The target is an NlpC/P60 domain-containing protein from Leptospira perolatii: MTQQTRNVDISELEEGDLLFFDITGSGISHVDVYLKDQKFVHASVVKGVTVNSLQEKYYQEKFKSAGRILTVRKHEKD

The starting design is a 94-residue minibinder: SISEAAIERRWDIVKSTQVNFLERKVAEGADPREIYRLYRLVFGDGKEPPEAEVERVARTLSPEEIVEFARRGMEAGRPDLRALLRYYLIERPQ

Structure prediction before any mutation:
């Protein structure tokens, strides 16, 4: 299980960063995508796609870490 | 900015993390009642389902079938999430 993200501090979140939550208390179980201004988007099989905020106590309490997708290719110049 | 492949990558991580969580619980021996409750917490509205519903699902579906429902539900939501991510990460002006 190779990690393909690197940790990002919550104060340095950027659009597209992944937010990892432990909803159940048994390990990371939920992932959402950060937008801006502490808001993120997630998919629910019940509600569809919705936008929520890290200012909500529920999400603050379940939040575990943020990750940024790693870019593995270098640009080439002639 | 972010390519279509980068959007699909994010979706794949979201789906795989949540589905793999349930698959891990199945491999650890969780029974169908436990798997269904976890499914509702992770993929649903986060509320405990009624006990009668838990019992009906547990008598009808295996743990593996419940995981497959979760996977199909994520795929059904893929178009909406992809559209939102494209809007915010590719198409929206700075």
């Amino acid at each position: 299980m190779t990690q393909q993200t690197r940790n990002v501090d919550i104060s340095e979140l950027e659009e597209g960063d992944l937010l990892f939550f432990d909803i159940t208390g048994s390990g990371i179980s939920h992932v959402d995508v950060y937008l801006k201004d502490q808001k993120f988007v997630h998919a629910s099989v019940v509600k569809g796609v919705t936008v929520n905020s890290l200012q909500e106590k529920y999400y603050q309490e379940k939040f575990k870490s943020a990750g940024r997708i790693l870019t593995v290719r270098k640009h080439e110049k002639d | 900015s972010i390519s279509e492949a980068a959007i699909e990558r994010r979706w794949d991580i979201v789906k795989s993390t949540q589905v793999n969580f349930l698959e891990r619980k199945v491999a650890e021996g969780a029974d169908p009642r436990e798997i269904y409750r976890l499914y509702r917490l992770v993929f649903g509205d986060g509320k405990e389902p009624p006990e009668a519903e838990v019992e009906r699902v547990a008598r009808t579906l295996s743990p593996e079938e419940i995981v497959e429902f979760a996977r199909r539900g994520m795929e059904a939501g893929r178009p909406d999430l992809r559209a939102l991510l494209r809007y915010y990460l590719i198409e929206r002006p700075q």

The site is mostly strands and loops. The binder's first helix lies across target Leu18, Ile69, His30 and Val31, its second reaches the loops carrying Thr24 and Val45, and its fourth covers Val33, Leu35, Val41 and Val49. All structures and binding effects here are predictions from modelled interfaces, not measurements. Mutations always refer to the binder.

The way I see it, Gln18→Ser + Phe21→Trp is a large predicted loss against the starting design. In the first helix, Gln18 hydrogen-bonds to target His30 and the Val31 backbone, while Phe21 rests on target Thr24, Ser26 and Ser29. Serine may be too short and tryptophan too bulky, but the variant has no reliable pose, and the two effects cannot be separated.

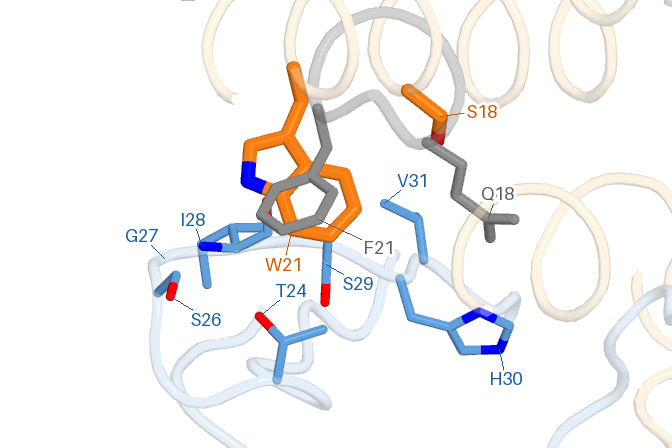
Gln18→Ser + Phe21→Trp overlaid on the earlier pose near target Thr24, Ser29, His30 and Val31, with old side chains gray, new ones orange and target residues blue. These views use one predicted model apiece and draw its polar contacts as dashes; the discussion ignores those that don't recur across predictions.

Next entry, Leu81→Phe + Leu85→Glu: a predicted regression. Both leucines belong to the fourth helix, Leu81 touching target Val41 and Val49, and Leu85 touching target Val33. The model cannot place this variant with confidence. A charge among valines looks unfavorable, though the larger ring could also contribute.

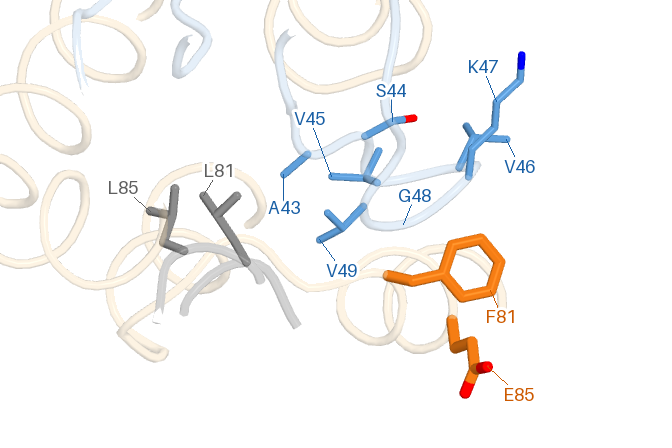
Leu81→Phe + Leu85→Glu overlaid on the earlier pose, beside target Ala43 through Val49.

Trp11→Arg + Arg92→Met is likely to be very detrimental to binding. Trp11, in the first helix, has no lasting target contact, while Arg92, in the tail, forms a salt bridge with target Glu15. That bridge is an obvious casualty, but with no dependable pose we cannot tell whether it explains the drop.

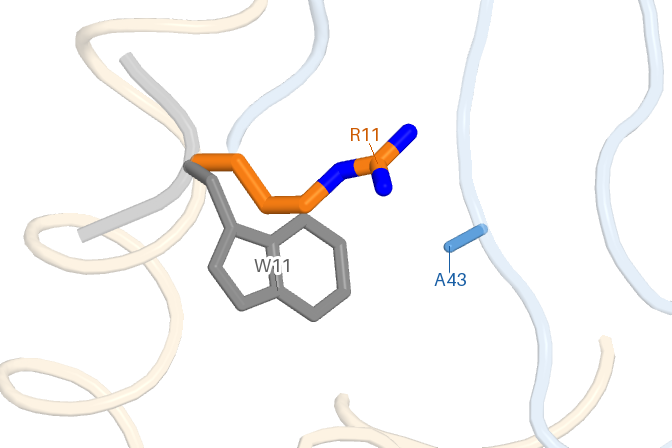
Trp11→Arg overlaid on the earlier pose, with target Ala43.

In terms of predicted binding, Lys25→Arg + Leu89→Tyr is neither a gain nor a loss. Lys25, in the first helix, only grazes target Ser26, and arginine makes no stable contact. In the fourth helix, Tyr89 keeps leucine's contacts with target Glu15 and Gly16, adds Leu35, and hydrogen-bonds to the Gly16 and Tyr34 backbones. Extra contacts need not mean a better design, and the pair is dropped.

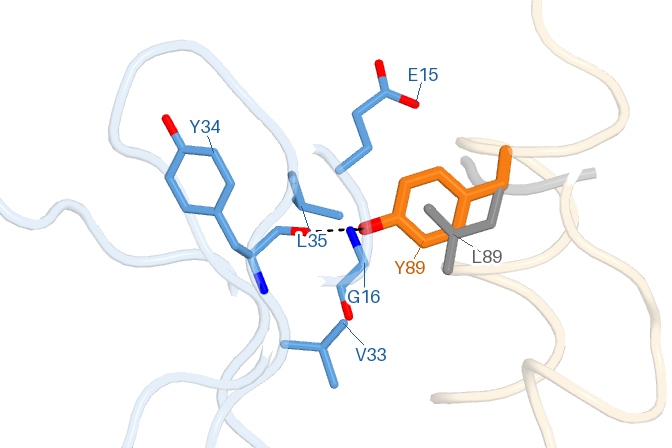
Leu89→Tyr near target Glu15, Gly16, Tyr34 and Leu35.

If I had to sum up the prediction for Lys25→Arg + Arg92→Lys in a word, it would be neutral. Neither new side chain holds on to the target, so the bridge to target Glu15 disappears without apparent cost. Exposed salt bridges often contribute little, because water competes for both charges.

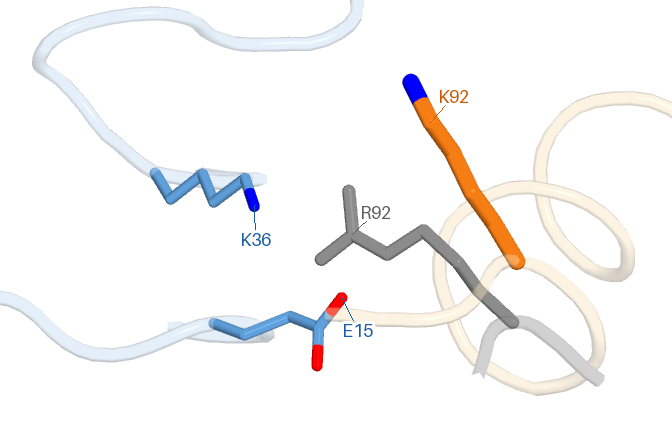
Arg92→Lys with target Glu15 and Lys36.

The model says Phe43→Leu + Arg92→Glu leaves binding about the same. In the second helix, Leu43 preserves phenylalanine's packing and backbone hydrogen bond with target Val45, and adds a backbone-mediated bond to Ser44. Glu92 makes no persistent contact. Even charge reversal is tolerated here, which shifts suspicion in the third round toward Arg11, although Met92 remains untested alone.

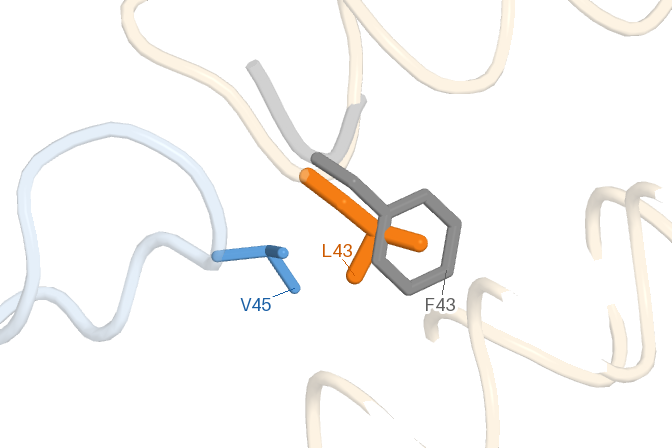
Phe43→Leu beside target Val45.

As I read the prediction, Leu85→Glu by itself is a loss for binding. The leucine that covered target Val33 is gone, and the pose becomes uncertain. Burying a carboxylate against a hydrophobic strand probably costs hydration with nothing in return. This mutation could account for the second round's loss, leaving Phe81 unjudged.

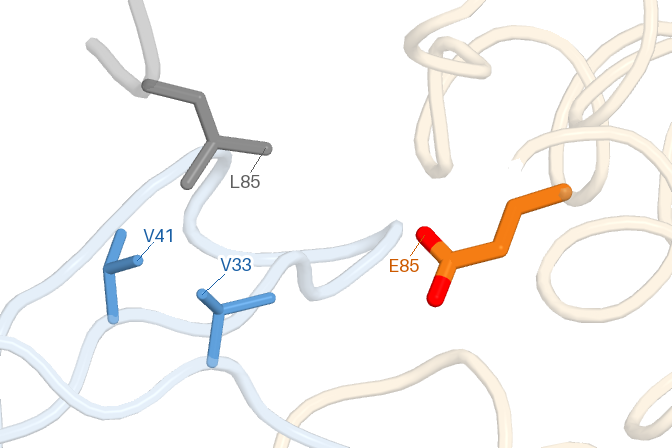
Leu85→Glu overlaid on the earlier pose, near target Val33 and Val41.

Next entry, Leu81→Ser + Arg92→Glu: a computed regression from the best design so far. No trustworthy pose emerges. Since Glu92 was tolerated earlier, the likelier cause is Ser81, which is too small and polar to cover target Val41 and Val49 as leucine does.

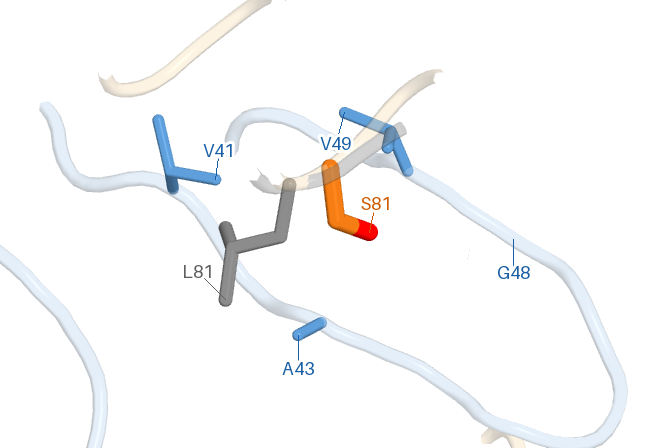
Leu81→Ser with target Val41, Ala43, Gly48 and Val49.

Gln18→Ser + Val42→Tyr is expected to be strongly detrimental to binding. Val42, in the second helix, sits against target Ser29 and hydrogen-bonds through its backbone to His30, which Gln18 also engages. The variant's placement is unreliable. Ser18 has now appeared in two large losses, but never alone, so crowding by tyrosine remains possible too.

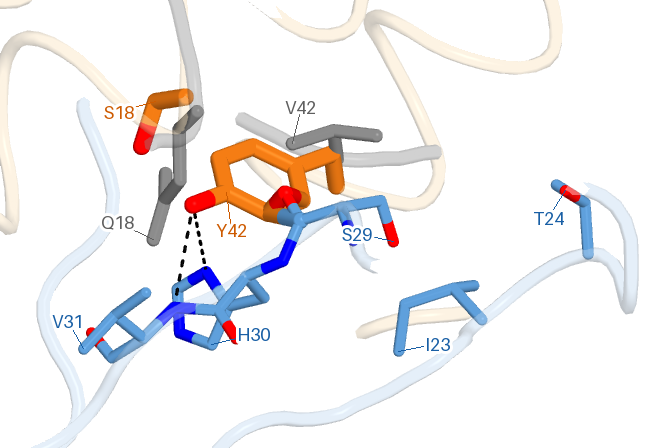
Gln18→Ser + Val42→Tyr near target Thr24, Ser29, His30 and Val31.

In terms of predicted binding, Gly77→Leu is a large improvement. Glycine, in the fourth helix, makes no regular contact, whereas leucine nestles against target Ala43, Ser44, Val45, Gly48 and Val49. Binder Leu84 and Leu85 also pick up target Val51 and Val41, respectively. Leucine probably fills an empty space and extends the hydrophobic face, and it may steady the helix too. This becomes the best design so far, and Leu77 is carried forward.

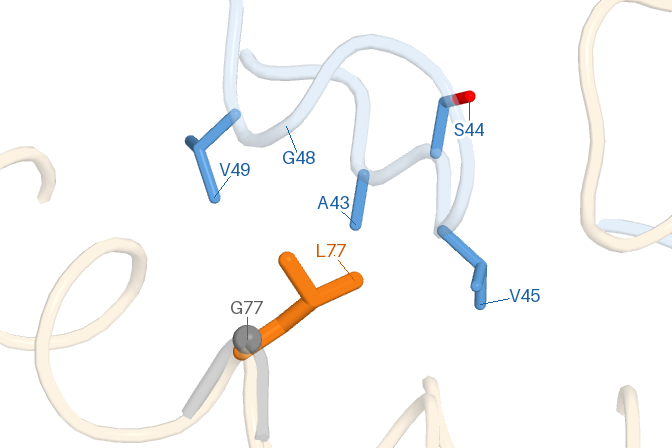
Gly77→Leu with target Ala43, Ser44, Val45, Gly48 and Val49.

Summed up in a word, the prediction for Gln18→Pro is worse. Proline only brushes target Ser29, giving up glutamine's hydrogen bonds to His30 and Val31. It also lacks the backbone NH a helix needs, and local distortion could explain why binder Val14 loses target Val31 and binder Ile13 shifts there from Ile69.

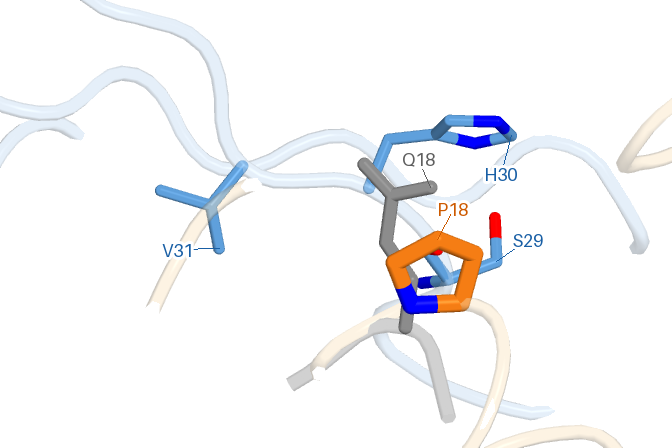
Gln18→Pro beside target Ser29, His30 and Val31.

The model says Ser3→Arg weakens binding. Ser3, near the binder's N-terminus, makes glancing contact with target Asp78. You might expect arginine to form a salt bridge there, but it settles on no partner. The contacts do not explain this loss.

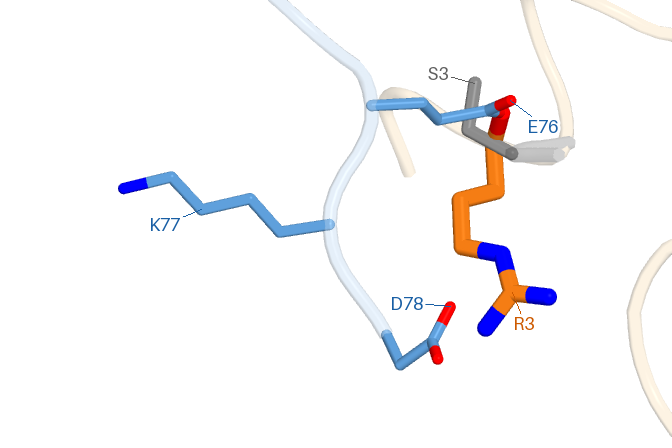
Ser3→Arg with target Glu76, Lys77 and Asp78.

The way I see it, Gln18→Tyr + Pro93→Val is a predicted loss. Tyr18 still hydrogen-bonds to target His30 and packs against it and Ser29, but its backbone partner switches from target Val31 to Ala43. Position 93, in the tail, stays clear of the target either way. The ring may fit less well than glutamine, though Val93 cannot be excluded as the cause.

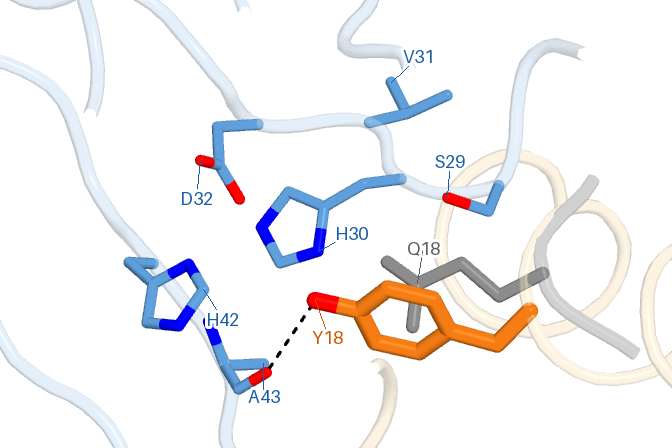
Gln18→Tyr among target Ser29, His30, Val31 and Ala43.

Next entry, Val14→Trp + Phe43→Val: a modelled regression. Val43 keeps both the packing and the backbone bond with target Val45. In the first helix, Trp14 touches target Ala43 instead of Val31, while binder Leu81 and Leu84 lose target Val41 and Val51, respectively. The bulky ring may be disturbing the fourth helix, but neither mutation is isolated.

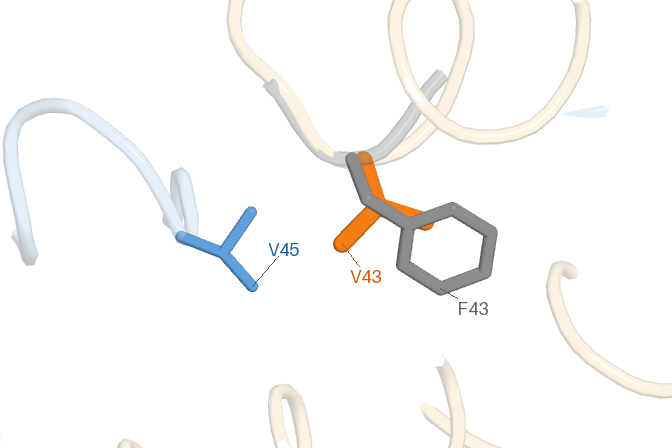
Phe43→Val beside target Val45.

Leu77→Ser is likely to be detrimental to binding, relative to the best design so far. Serine keeps none of leucine's contacts with the target loop around Val45 and its flanking strands. With glycine and serine both trailing leucine, this position appears to need nonpolar bulk.

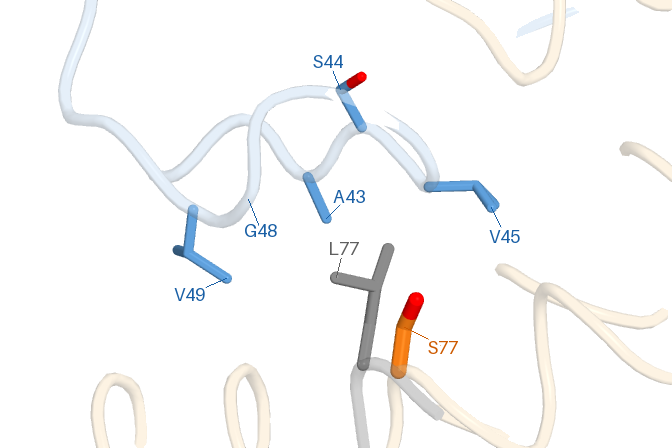
Leu77→Ser with target Ala43, Ser44, Val45, Gly48 and Val49.

For predicted binding, Pro93→Asn is neither a step forward nor a step back. Asparagine offers target Glu15 a hydrogen bond where proline had no contact to speak of. As at position 92, a polar link from the tail seems to count for little, and the mutation is not kept.

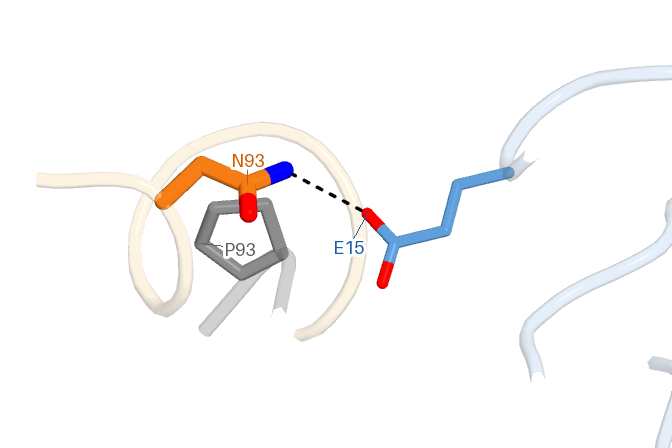
Pro93→Asn near target Glu15, with the old binder overlaid on the new pose.

If I had to give Trp11→Val + Phe43→Ser one word, it would be better, as predicted. Val11, like tryptophan, stays off the target. Ser43 still touches target Val45, but its backbone hydrogen bond moves to Val46. Binder Arg9 gains a hydrogen bond to target Gln3, and binder Ile13 replaces Val14 against target Val31. Shedding large rings may let the helices settle differently, but neither mutation can claim the credit alone. Both are kept.

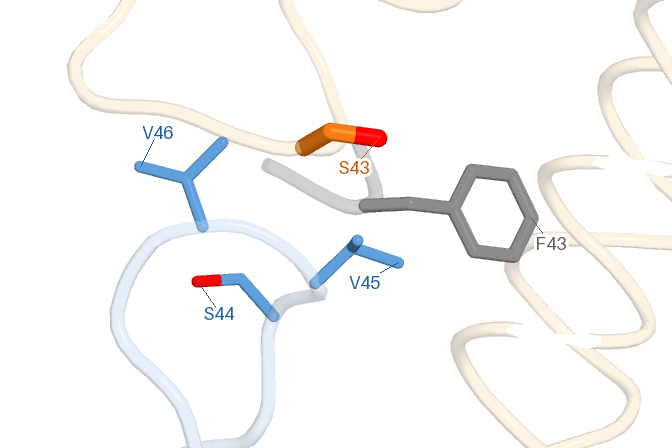
Phe43→Ser with target Ser44, Val45 and Val46.

The best design overall carries Trp11→Val + Phe43→Ser + Gly77→Leu, has a confidently modelled interface, and is predicted to bind far better than the start: SISEAAIERRVDIVKSTQVNFLERKVAEGADPREIYRLYRLVSGDGKEPPEAEVERVARTLSPEEIVEFARRGMEALRPDLRALLRYYLIERPQ

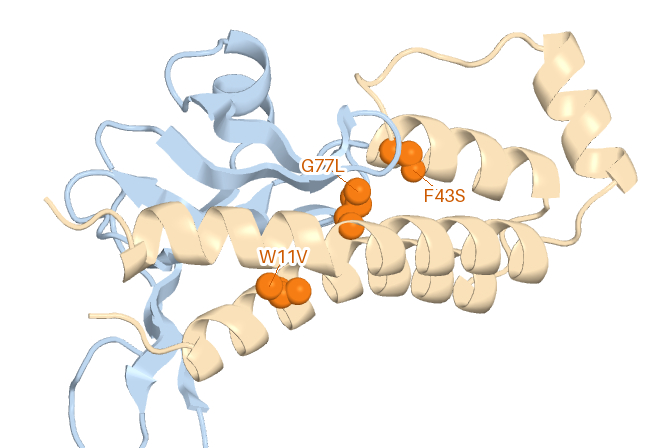
The final complex, with the target pale blue, the binder pale orange and side chains that differ from the start as orange spheres.

For this target, the predictions favor a continuous hydrophobic face on the binder's fourth helix. Leucine at 77, by target Ser44 and Gly48, is the clearest gain, and Leu81, Leu84 and Leu85 continue that face over target Val49, Val41 and Val33. Avoid glycine or serine at 77, glutamate at 85 and probably serine at 81.

On the first helix, they favor glutamine at 18, against target His30 and, in the final model, hydrogen-bonded to the Ala43 backbone. Proline there does worse, as does every pair containing Ser18 or Tyr18. Binder Arg10, Ile13, Thr17 and Phe21 extend the interface from target Gly16 to Ser29, though none was tested alone. Position 43 seems to need a backbone bond to the target's Val45 loop more than an aromatic ring, and serine there paired with Val11 is preferred. Avoid arginine at 3, be wary of Arg11, Trp14, Trp21 and Tyr42, and expect little from polar links between the tail and target Glu15.